Student: The target is a muconolactone isomerase domain-containing protein from Burkholderiaceae.

Target sequence: MKRLLPDLTTASVLVASAGVSMAHTAQMPTTPTTKILAIGTFPPGTDMQLVQHFLPSEARETAQLYLEGKIDQWYSLQDRAGVAFILNVTDVSQAHEMLEALPLGKAHLMTFSLLPIGPLKPLSKLLNSPSPQQ

Starting minibinder: SLTEEEREKIRELVAFTEKNINDLRAVLRKASEILSDDVLDELFRRAIELNGGNPFFFTTPDILEAAKEMLQ

Backbone model:
């Protein structure tokens, strides 16, 4: 029975750049991507009997990702059928591949929206953020 | 059609889960370590049904009840 992977996801490295002393160039560090928020839902018209067929293997394989530390937290959506994962994987393409390898992803029954997230920026930096570029 | 060995592993899981009712990660780890994939799939199928058919949510009480049902 092969349920364990020895390695955890490499954390993103914060990219810091040396500040240049220019009037409108305040080089502020961005917070790193440390998690991905994944929202899994069923498109309208999805065959829910077919979904039910995959549920036990889906549960087992998501539990394996949870035990491997790839899924940090998991939640049921409360306003529709679906899932919210907080992932420790920080590369969006890797996270997408990982989730598409699950039974419901392979069967193209569940679709995922992936949002990279990280530590909240300090309030002072939010108030002094540079203007968006045009 | 559980074997006696499989039933003994499920009894072990029941005892572990009762002792660790507030630690879902520990319970899931124990289950995956001692149960075959087929038995684990049956355990999860029952737990999902007890939780109102929600495939994306595991609770330790649901796992415990599912395991006890498999021993009946």
């Amino acid at each position: 029975m092969k349920r364990l992977l020895p390695d955890l996801t490499t954390a993103s490295v914060l990219v810091a750049s040396a500040g240049v002393s220019m009037a409108h160039t305040a080089q502020m560090p961005t917070t790193p991507t440390t998690k991905i928020l994944a929202i899994g839902t069923f498109p309208p018209g999805t065959d829910m009997q077919l979904v039910q067929h995959f549920l036990p293997s889906e549960a087992r394989e998501t539990a394996q990702l949870y035990l491997e530390g790839k899924i940090d937290q998991w939640y049921s959506l409360q306003d529709r059928a679906g899932v919210a994962f907080i992932l420790n994987v920080t590369d969006v393409s890797q996270a997408h591949e990982m989730l598409e390898a699950l039974p419901l992803g392979k069967a193209h029954l569940m679709t995922f929206s992936l949002l990279p997230i990280g530590p909240l920026k300090p309030l002072s930096k939010l108030l002094n953020s540079p203007s968006p570029q045009q | 059609s559980l074997t006696e060995e499989e039933r003994e592993k499920i009894r072990e899981l029941v005892a572990f889960t009762e002792k660790n009712i507030n630690d879902l990660r520990a319970v899931l780890r124990k289950a995956s370590e001692i149960l075959s994939d087929d038995v684990l799939d049956e355990l999860f199928r029952r737990a999902i049904e007890l939780n109102g058919g929600n495939p994306f949510f595991f609770t330790t009480p649901d796992i415990l009840e599912a395991a006890k049902e498999m021993l009946q």

Tutor: Every structure and every change in binding here is a computed prediction, not a measurement.

Student: In the binder's third helix, Asp41 forms a salt bridge with target Arg60, and Phe44 lies against target Ala59, Arg60 and Ala63. Does D41S+F44M disrupt association?

Tutor: Yes, severely, by prediction. The mutant has no reliable pose to read contacts from. Losing the charge pair, the aromatic ring or both could be responsible.

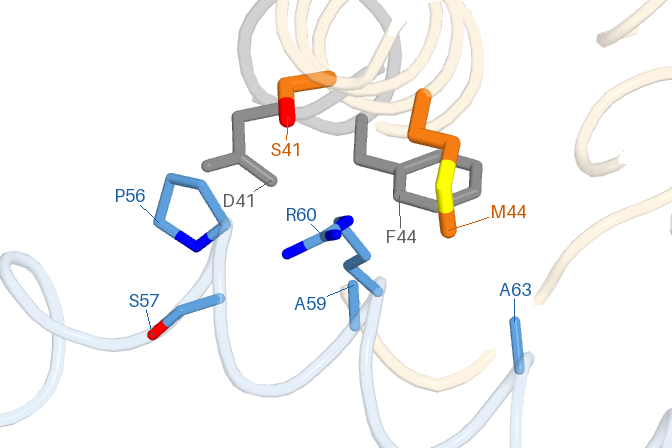
D41S+F44M near target Ala59, Arg60 and Ala63, with old side chains gray, new ones orange and target residues blue. The close-ups each come from a single predicted structure, whose polar contacts are dashed; the description keeps to bonds found in a majority of the models.

Student: One turn beyond Phe44, binder Ile48 touches target Leu55. Would you expect F44Y+I48K to loosen the binder's hold?

Tutor: Yes, the predicted hold is far looser, and the binder's placement is uncertain. Both mutations bring polar groups to a largely nonpolar contact, which may be costly.

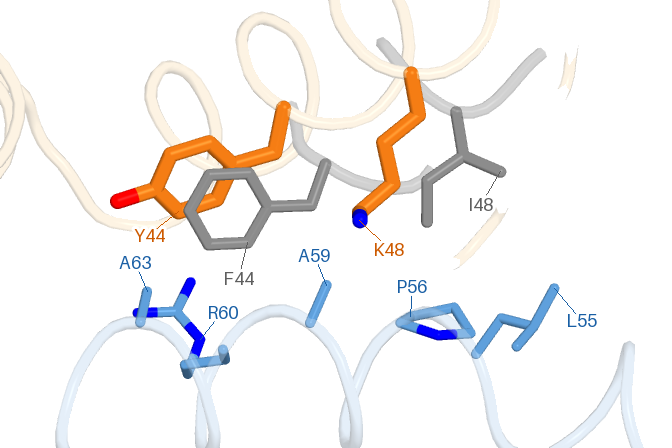
F44Y+I48K with target Leu55, Ala59, Arg60 and Ala63.

Student: Phe57, in a binder loop, only grazes target Ser76. Is binding diminished in the F57L mutant?

Tutor: No, predicted binding is about the same. Leucine makes fuller contact with target Ser76, apparently to little effect. The starting design remains the running best.

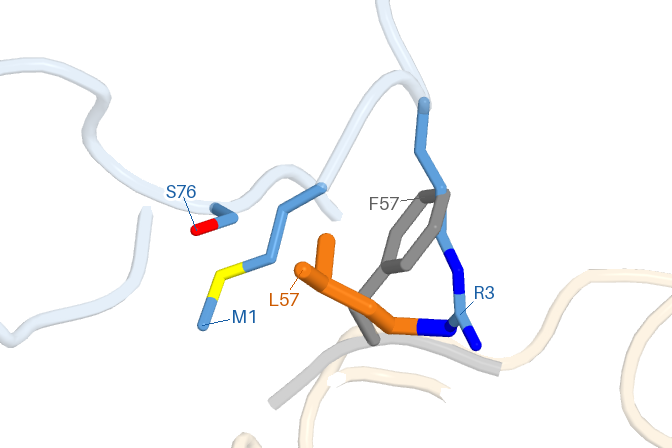
F57L beside target Ser76.

Student: Asp37 and Leu40, in the binder's third helix, both touch target Arg60, and Asp37 pairs with its charge. True or false: D37I+L40I strengthens binding.

Tutor: False; computed binding is essentially unchanged, and neither is kept. Both isoleucines still touch target Arg60, though binder Leu28 loses target Ala63. The salt bridge from position 37 seems dispensable.

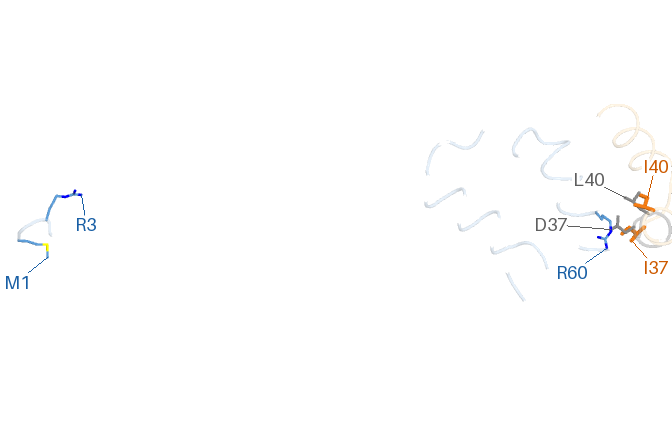
D37I+L40I beside target Arg60.

Student: Binder Asp41 pairs with target Arg60, while Phe56 in the binder's loop meets target Glu58, Val83 and Met110. Does D41Q+F56T disrupt association?

Tutor: Yes, predicted association is weaker, with no dependable pose. Glutamine lacks the charge and threonine offers much less nonpolar surface, so either could contribute.

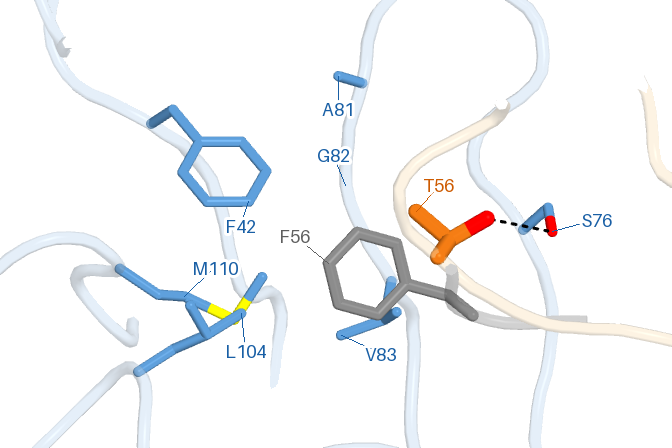
F56T among target Phe42, Val83, Leu104 and Met110.

Student: Arg29, in the binder's second helix, touches target Leu67 and hydrogen-bonds to its backbone. Would R29V+D37F, which also removes Asp37's bridge to target Arg60, loosen the hold?

Tutor: Yes, the modelled hold loosens, and the new contacts are unclear. Since Asp37 seems replaceable, valine's short reach is a suspect, but a bulky ring at 37 could also interfere.

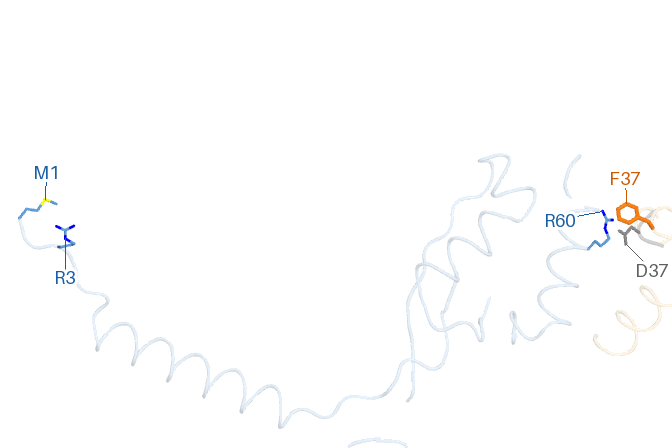
D37F beside target Arg60.

Student: F44I changes only the binder's ring lying against target Ala59, Arg60 and Ala63. Is binding diminished?

Tutor: Yes, it is predicted to be, and no clear pose emerges. Isoleucine is nonpolar too, so size and shape probably matter: the small alanines on this target helix may leave room for a broad ring.

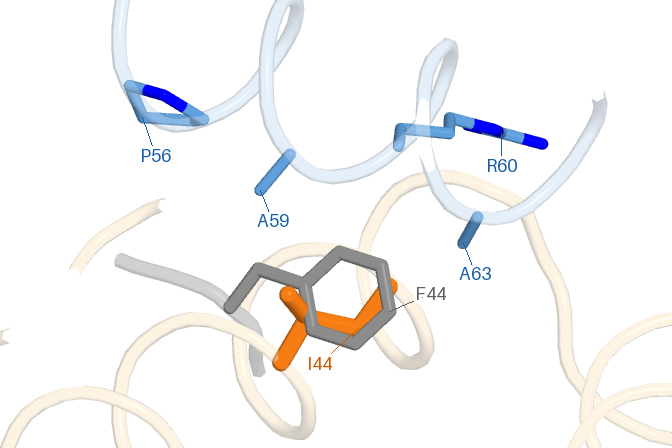
F44I with target Pro56, Ala59, Arg60 and Ala63.

Student: True or false: F44Q, facing that same target patch, strengthens binding.

Tutor: False; predicted binding gets far weaker, again without a trustworthy pose. Glutamine removes the ring and puts a polar amide by the alanines, which may explain why it costs more than isoleucine.

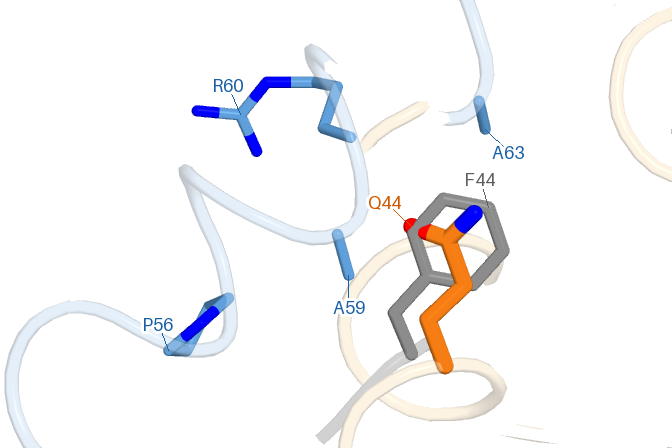
F44Q with target Pro56, Ala59, Arg60 and Ala63.

Student: D37E lengthens a binder acid that pairs with target Arg60. Does it disrupt association?

Tutor: No, computed association is practically unaffected. Glutamate keeps both the contact and the salt bridge, so the extra length seems easily accommodated. The running best is still the starting design.

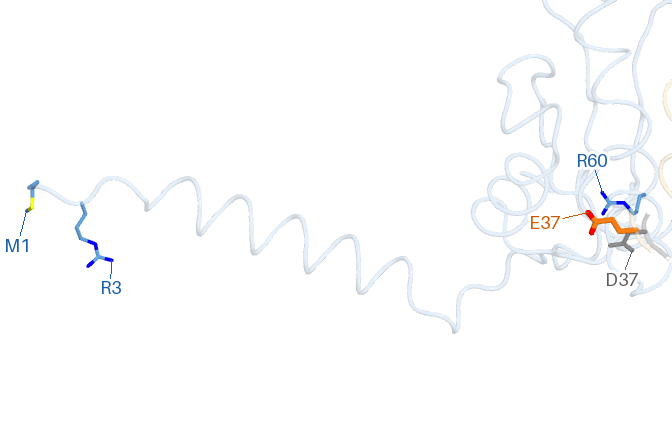
D37E beside target Arg60.

Student: In the binder's second helix, Arg25 rests on target Tyr66 and hydrogen-bonds to its backbone, while Ser32 brushes target Leu67. Would you expect R25W+S32E to loosen the hold?

Tutor: Yes, the predicted hold loosens greatly, and the pose is unresolved. Tryptophan may fail to reproduce arginine's hydrogen bond, and glutamate may sit poorly beside a leucine.

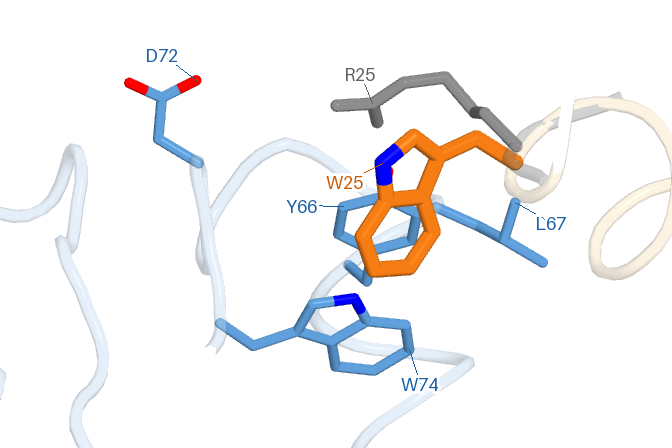
R25W, laid onto the earlier design's pose, with target Tyr66, Leu67, Asp72 and Trp74.

Student: Leu24, also in the binder's second helix, hardly reaches target Trp74, and binder Asp37 pairs with target Arg60. Is binding diminished in the L24E+D37I mutant?

Tutor: No; predicted binding is greatly enhanced, and this becomes the running best. Glu24 lies against target Tyr66 and Trp74 and hydrogen-bonds to both, while Ile37 still touches target Arg60. Binder Arg25 gains a hydrogen bond to the backbone of target Asp72, and binder Phe57 replaces Phe58 against Trp74. Tyrosine's hydroxyl and tryptophan's ring NH are good donors for a carboxylate, which plausibly explains the gain, though neither mutation is tested alone.

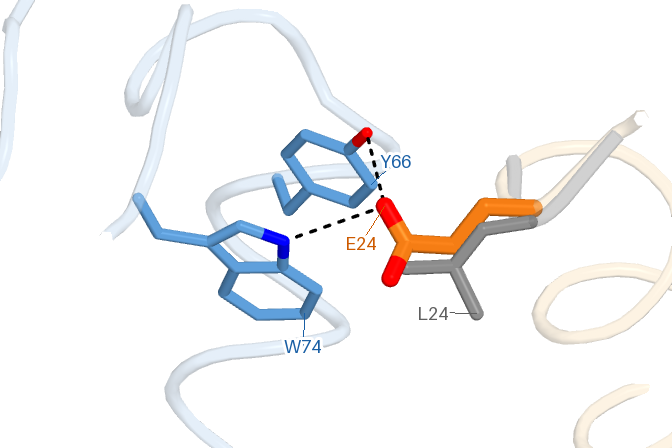
L24E with target Tyr66 and Trp74.

Student: Binder Arg25 now bonds to the backbone at target Tyr66 and Asp72, and binder Asp41 touches target Pro56 and pairs with Arg60. True or false: adding R25I+D41M strengthens binding.

Tutor: False; computed binding falls far below the running best, with no reliable placement. These nonpolar replacements can make neither the hydrogen bonds nor the salt bridge, and either loss could matter.

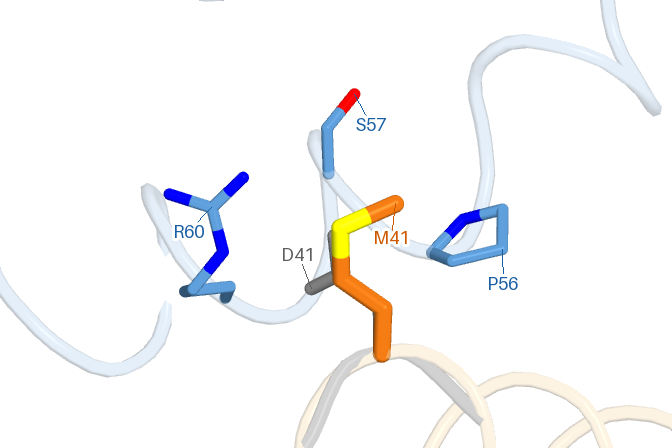
D41M, laid onto the earlier design's pose, with target Pro56, Ser57 and Arg60.

Student: Binder Arg29 bonds to the backbone of target Leu67, and binder Phe57 contacts target Trp74 and Ser76. Does R29L+F57W disrupt association?

Tutor: Yes, predicted association weakens. Leu29 only skims target Leu67, and Trp57 keeps target Ser76 but loses Trp74. Binder Glu24 also sits less closely against target Tyr66. The missing backbone bond or an awkward fit of the larger ring could be the cause.

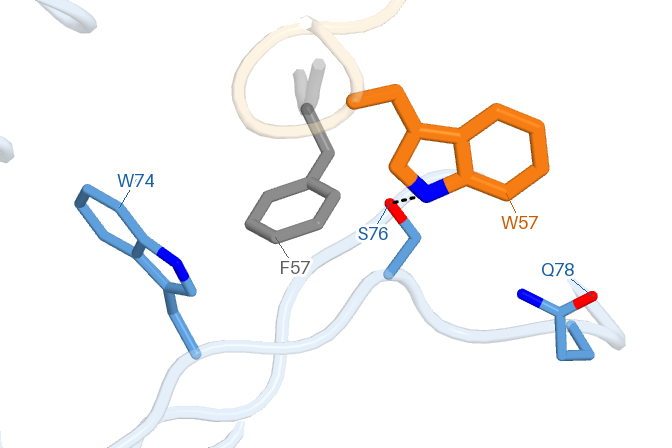
F57W with target Trp74, Ser76 and Gln78.

Student: Binder Glu24 bonds to target Tyr66 and Trp74, and binder Phe56 now nestles among target Phe42, Leu55, Ala81, Gly82, Val83 and Leu104. Would E24R+F56E loosen the hold?

Tutor: Yes, the modelled hold is much looser. Arg24 touches target Trp74 without either hydrogen bond, Glu56 retains only target Val83, and binder Arg25 loses its bond to target Asp72. Arginine's side chain cannot accept hydrogen bonds, and a charge suits a greasy pocket poorly, so both may hurt.

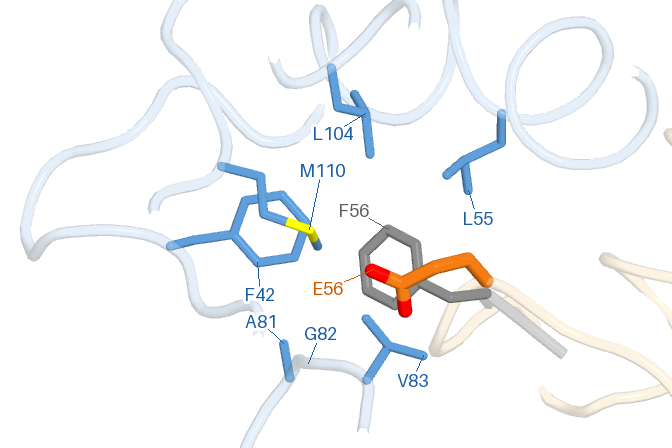
F56E among target Phe42, Leu55, Val83 and Leu104.

Student: Pro55, in the binder's loop, touches target Leu55. Is binding diminished in the P55G mutant?

Tutor: No; it is predicted to be enhanced, and P55G joins L24E+D37I in the running best. Glycine makes no lasting target contact, binder Phe56 loses target Phe42, and binder Phe58 loses target Ala59, so the contacts don't explain the gain. Perhaps a more flexible loop settles with less strain.

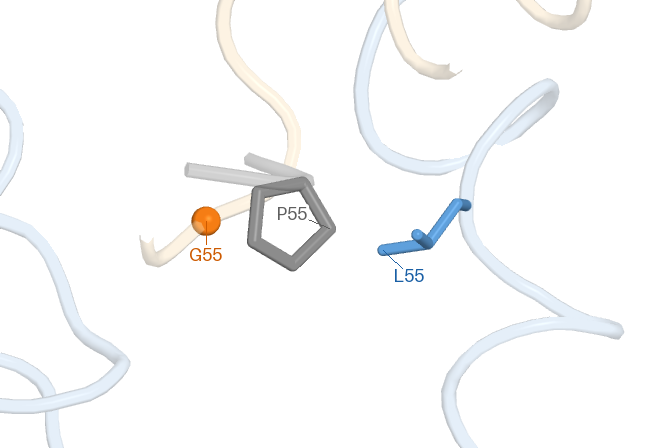
P55G beside target Leu55.

Student: Binder Phe56 now meets target Leu55, Glu58, Ala59 and Val83, and binder Asp41 still pairs with target Arg60. True or false: D41S+F56W strengthens binding.

Tutor: False; expected binding is far weaker. Ser41 hydrogen-bonds to target Arg60 in place of the salt bridge, and Trp56 keeps only target Leu55 and Val83. A neutral hydroxyl may be a poor substitute for the charge, or tryptophan may fit badly.

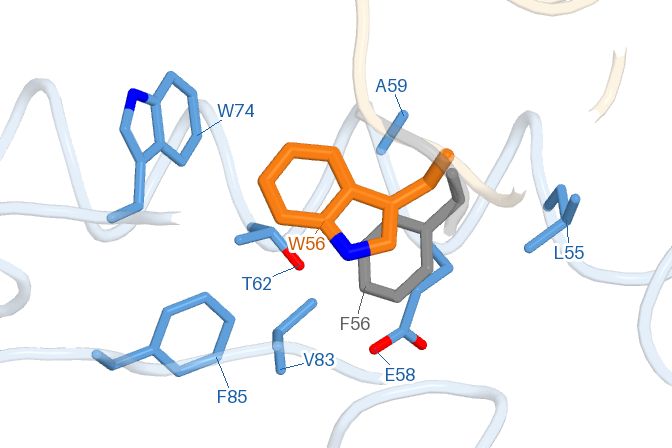
F56W among target Leu55, Glu58, Ala59 and Val83.

Student: In the running best, binder Phe57 lies against target Tyr75. Does F57L disrupt association in this setting?

Tutor: No, predicted association is about the same, so Phe57 stays. Leucine reaches target Trp74, Tyr75 and Val83, but touching more residues brings no evident gain. Either nonpolar side chain seems adequate.

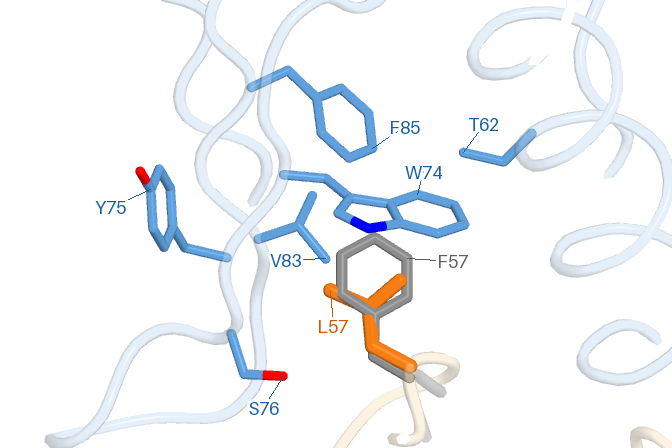
F57L with target Trp74, Tyr75 and Val83.

Student: Binder Arg29 still touches target Leu67, now without the backbone hydrogen bond. Would you expect R29M to loosen the hold?

Tutor: Yes, the predicted hold loosens sharply. Met29 has no persistent target contact, and binder Glu24 loses its hydrogen bonds to target Tyr66 and Trp74. Arginine may help seat the second helix so that those bonds can form.

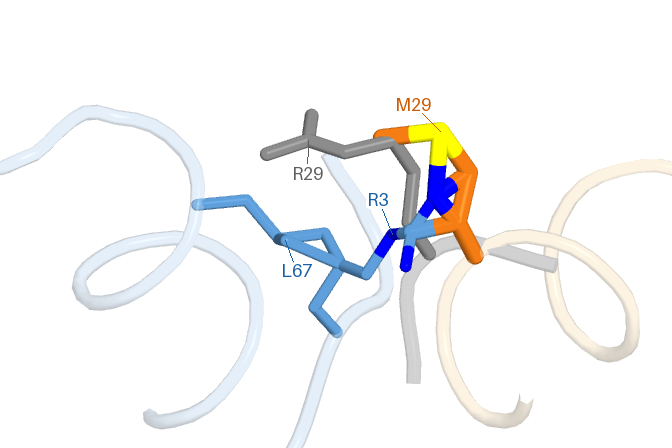
R29M beside target Leu67.

Student: Which design comes out best overall?

Tutor: The one carrying L24E+D37I+P55G, which is predicted to bind far better than the start and has a confidently modelled interface.

Final sequence: SLTEEEREKIRELVAFTEKNINDERAVLRKASEILSIDVLDELFRRAIELNGGNGFFFTTPDILEAAKEMLQ

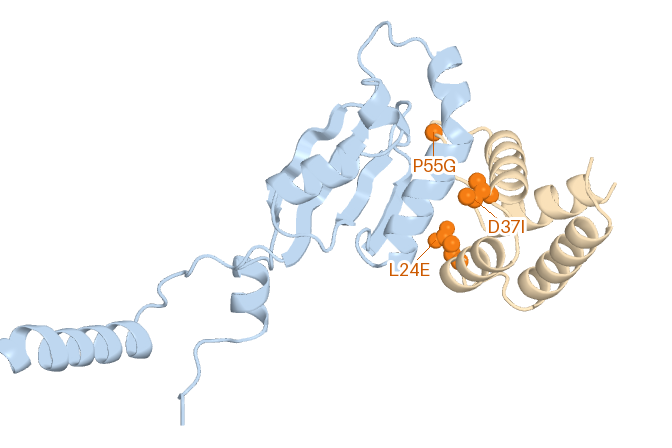
The final complex, with the target pale blue, the binder pale orange and the mutated positions L24E, D37I and P55G as orange spheres.

Student: What does this target want from a binder?

Tutor: On the binder's second helix, the predictions favor glutamate at 24 to accept hydrogen bonds from target Tyr66 and Trp74, arginine at 25 to reach the target backbone, and arginine at 29 against target Leu67. Binder Leu28 sits among those three target side chains, though no mutant tests it.

On the third helix, they favor phenylalanine at 44 over target Ala59 and Arg60, and aspartate at 41 to pair with that arginine. Position 37 accepts either acid or isoleucine. In the binder's loop, they favor glycine at 55 and phenylalanine at 56 against target Leu55 and Val83, while 57 takes phenylalanine or leucine.

The clearest things to avoid are isoleucine or glutamine at 44 and methionine at 29, each of which weakens predicted binding alone. Every mutant replacing binder Arg25, Asp41 or Phe56 also fares worse, as does the one with arginine at 24, but those come with a second mutation, so their individual costs are less certain.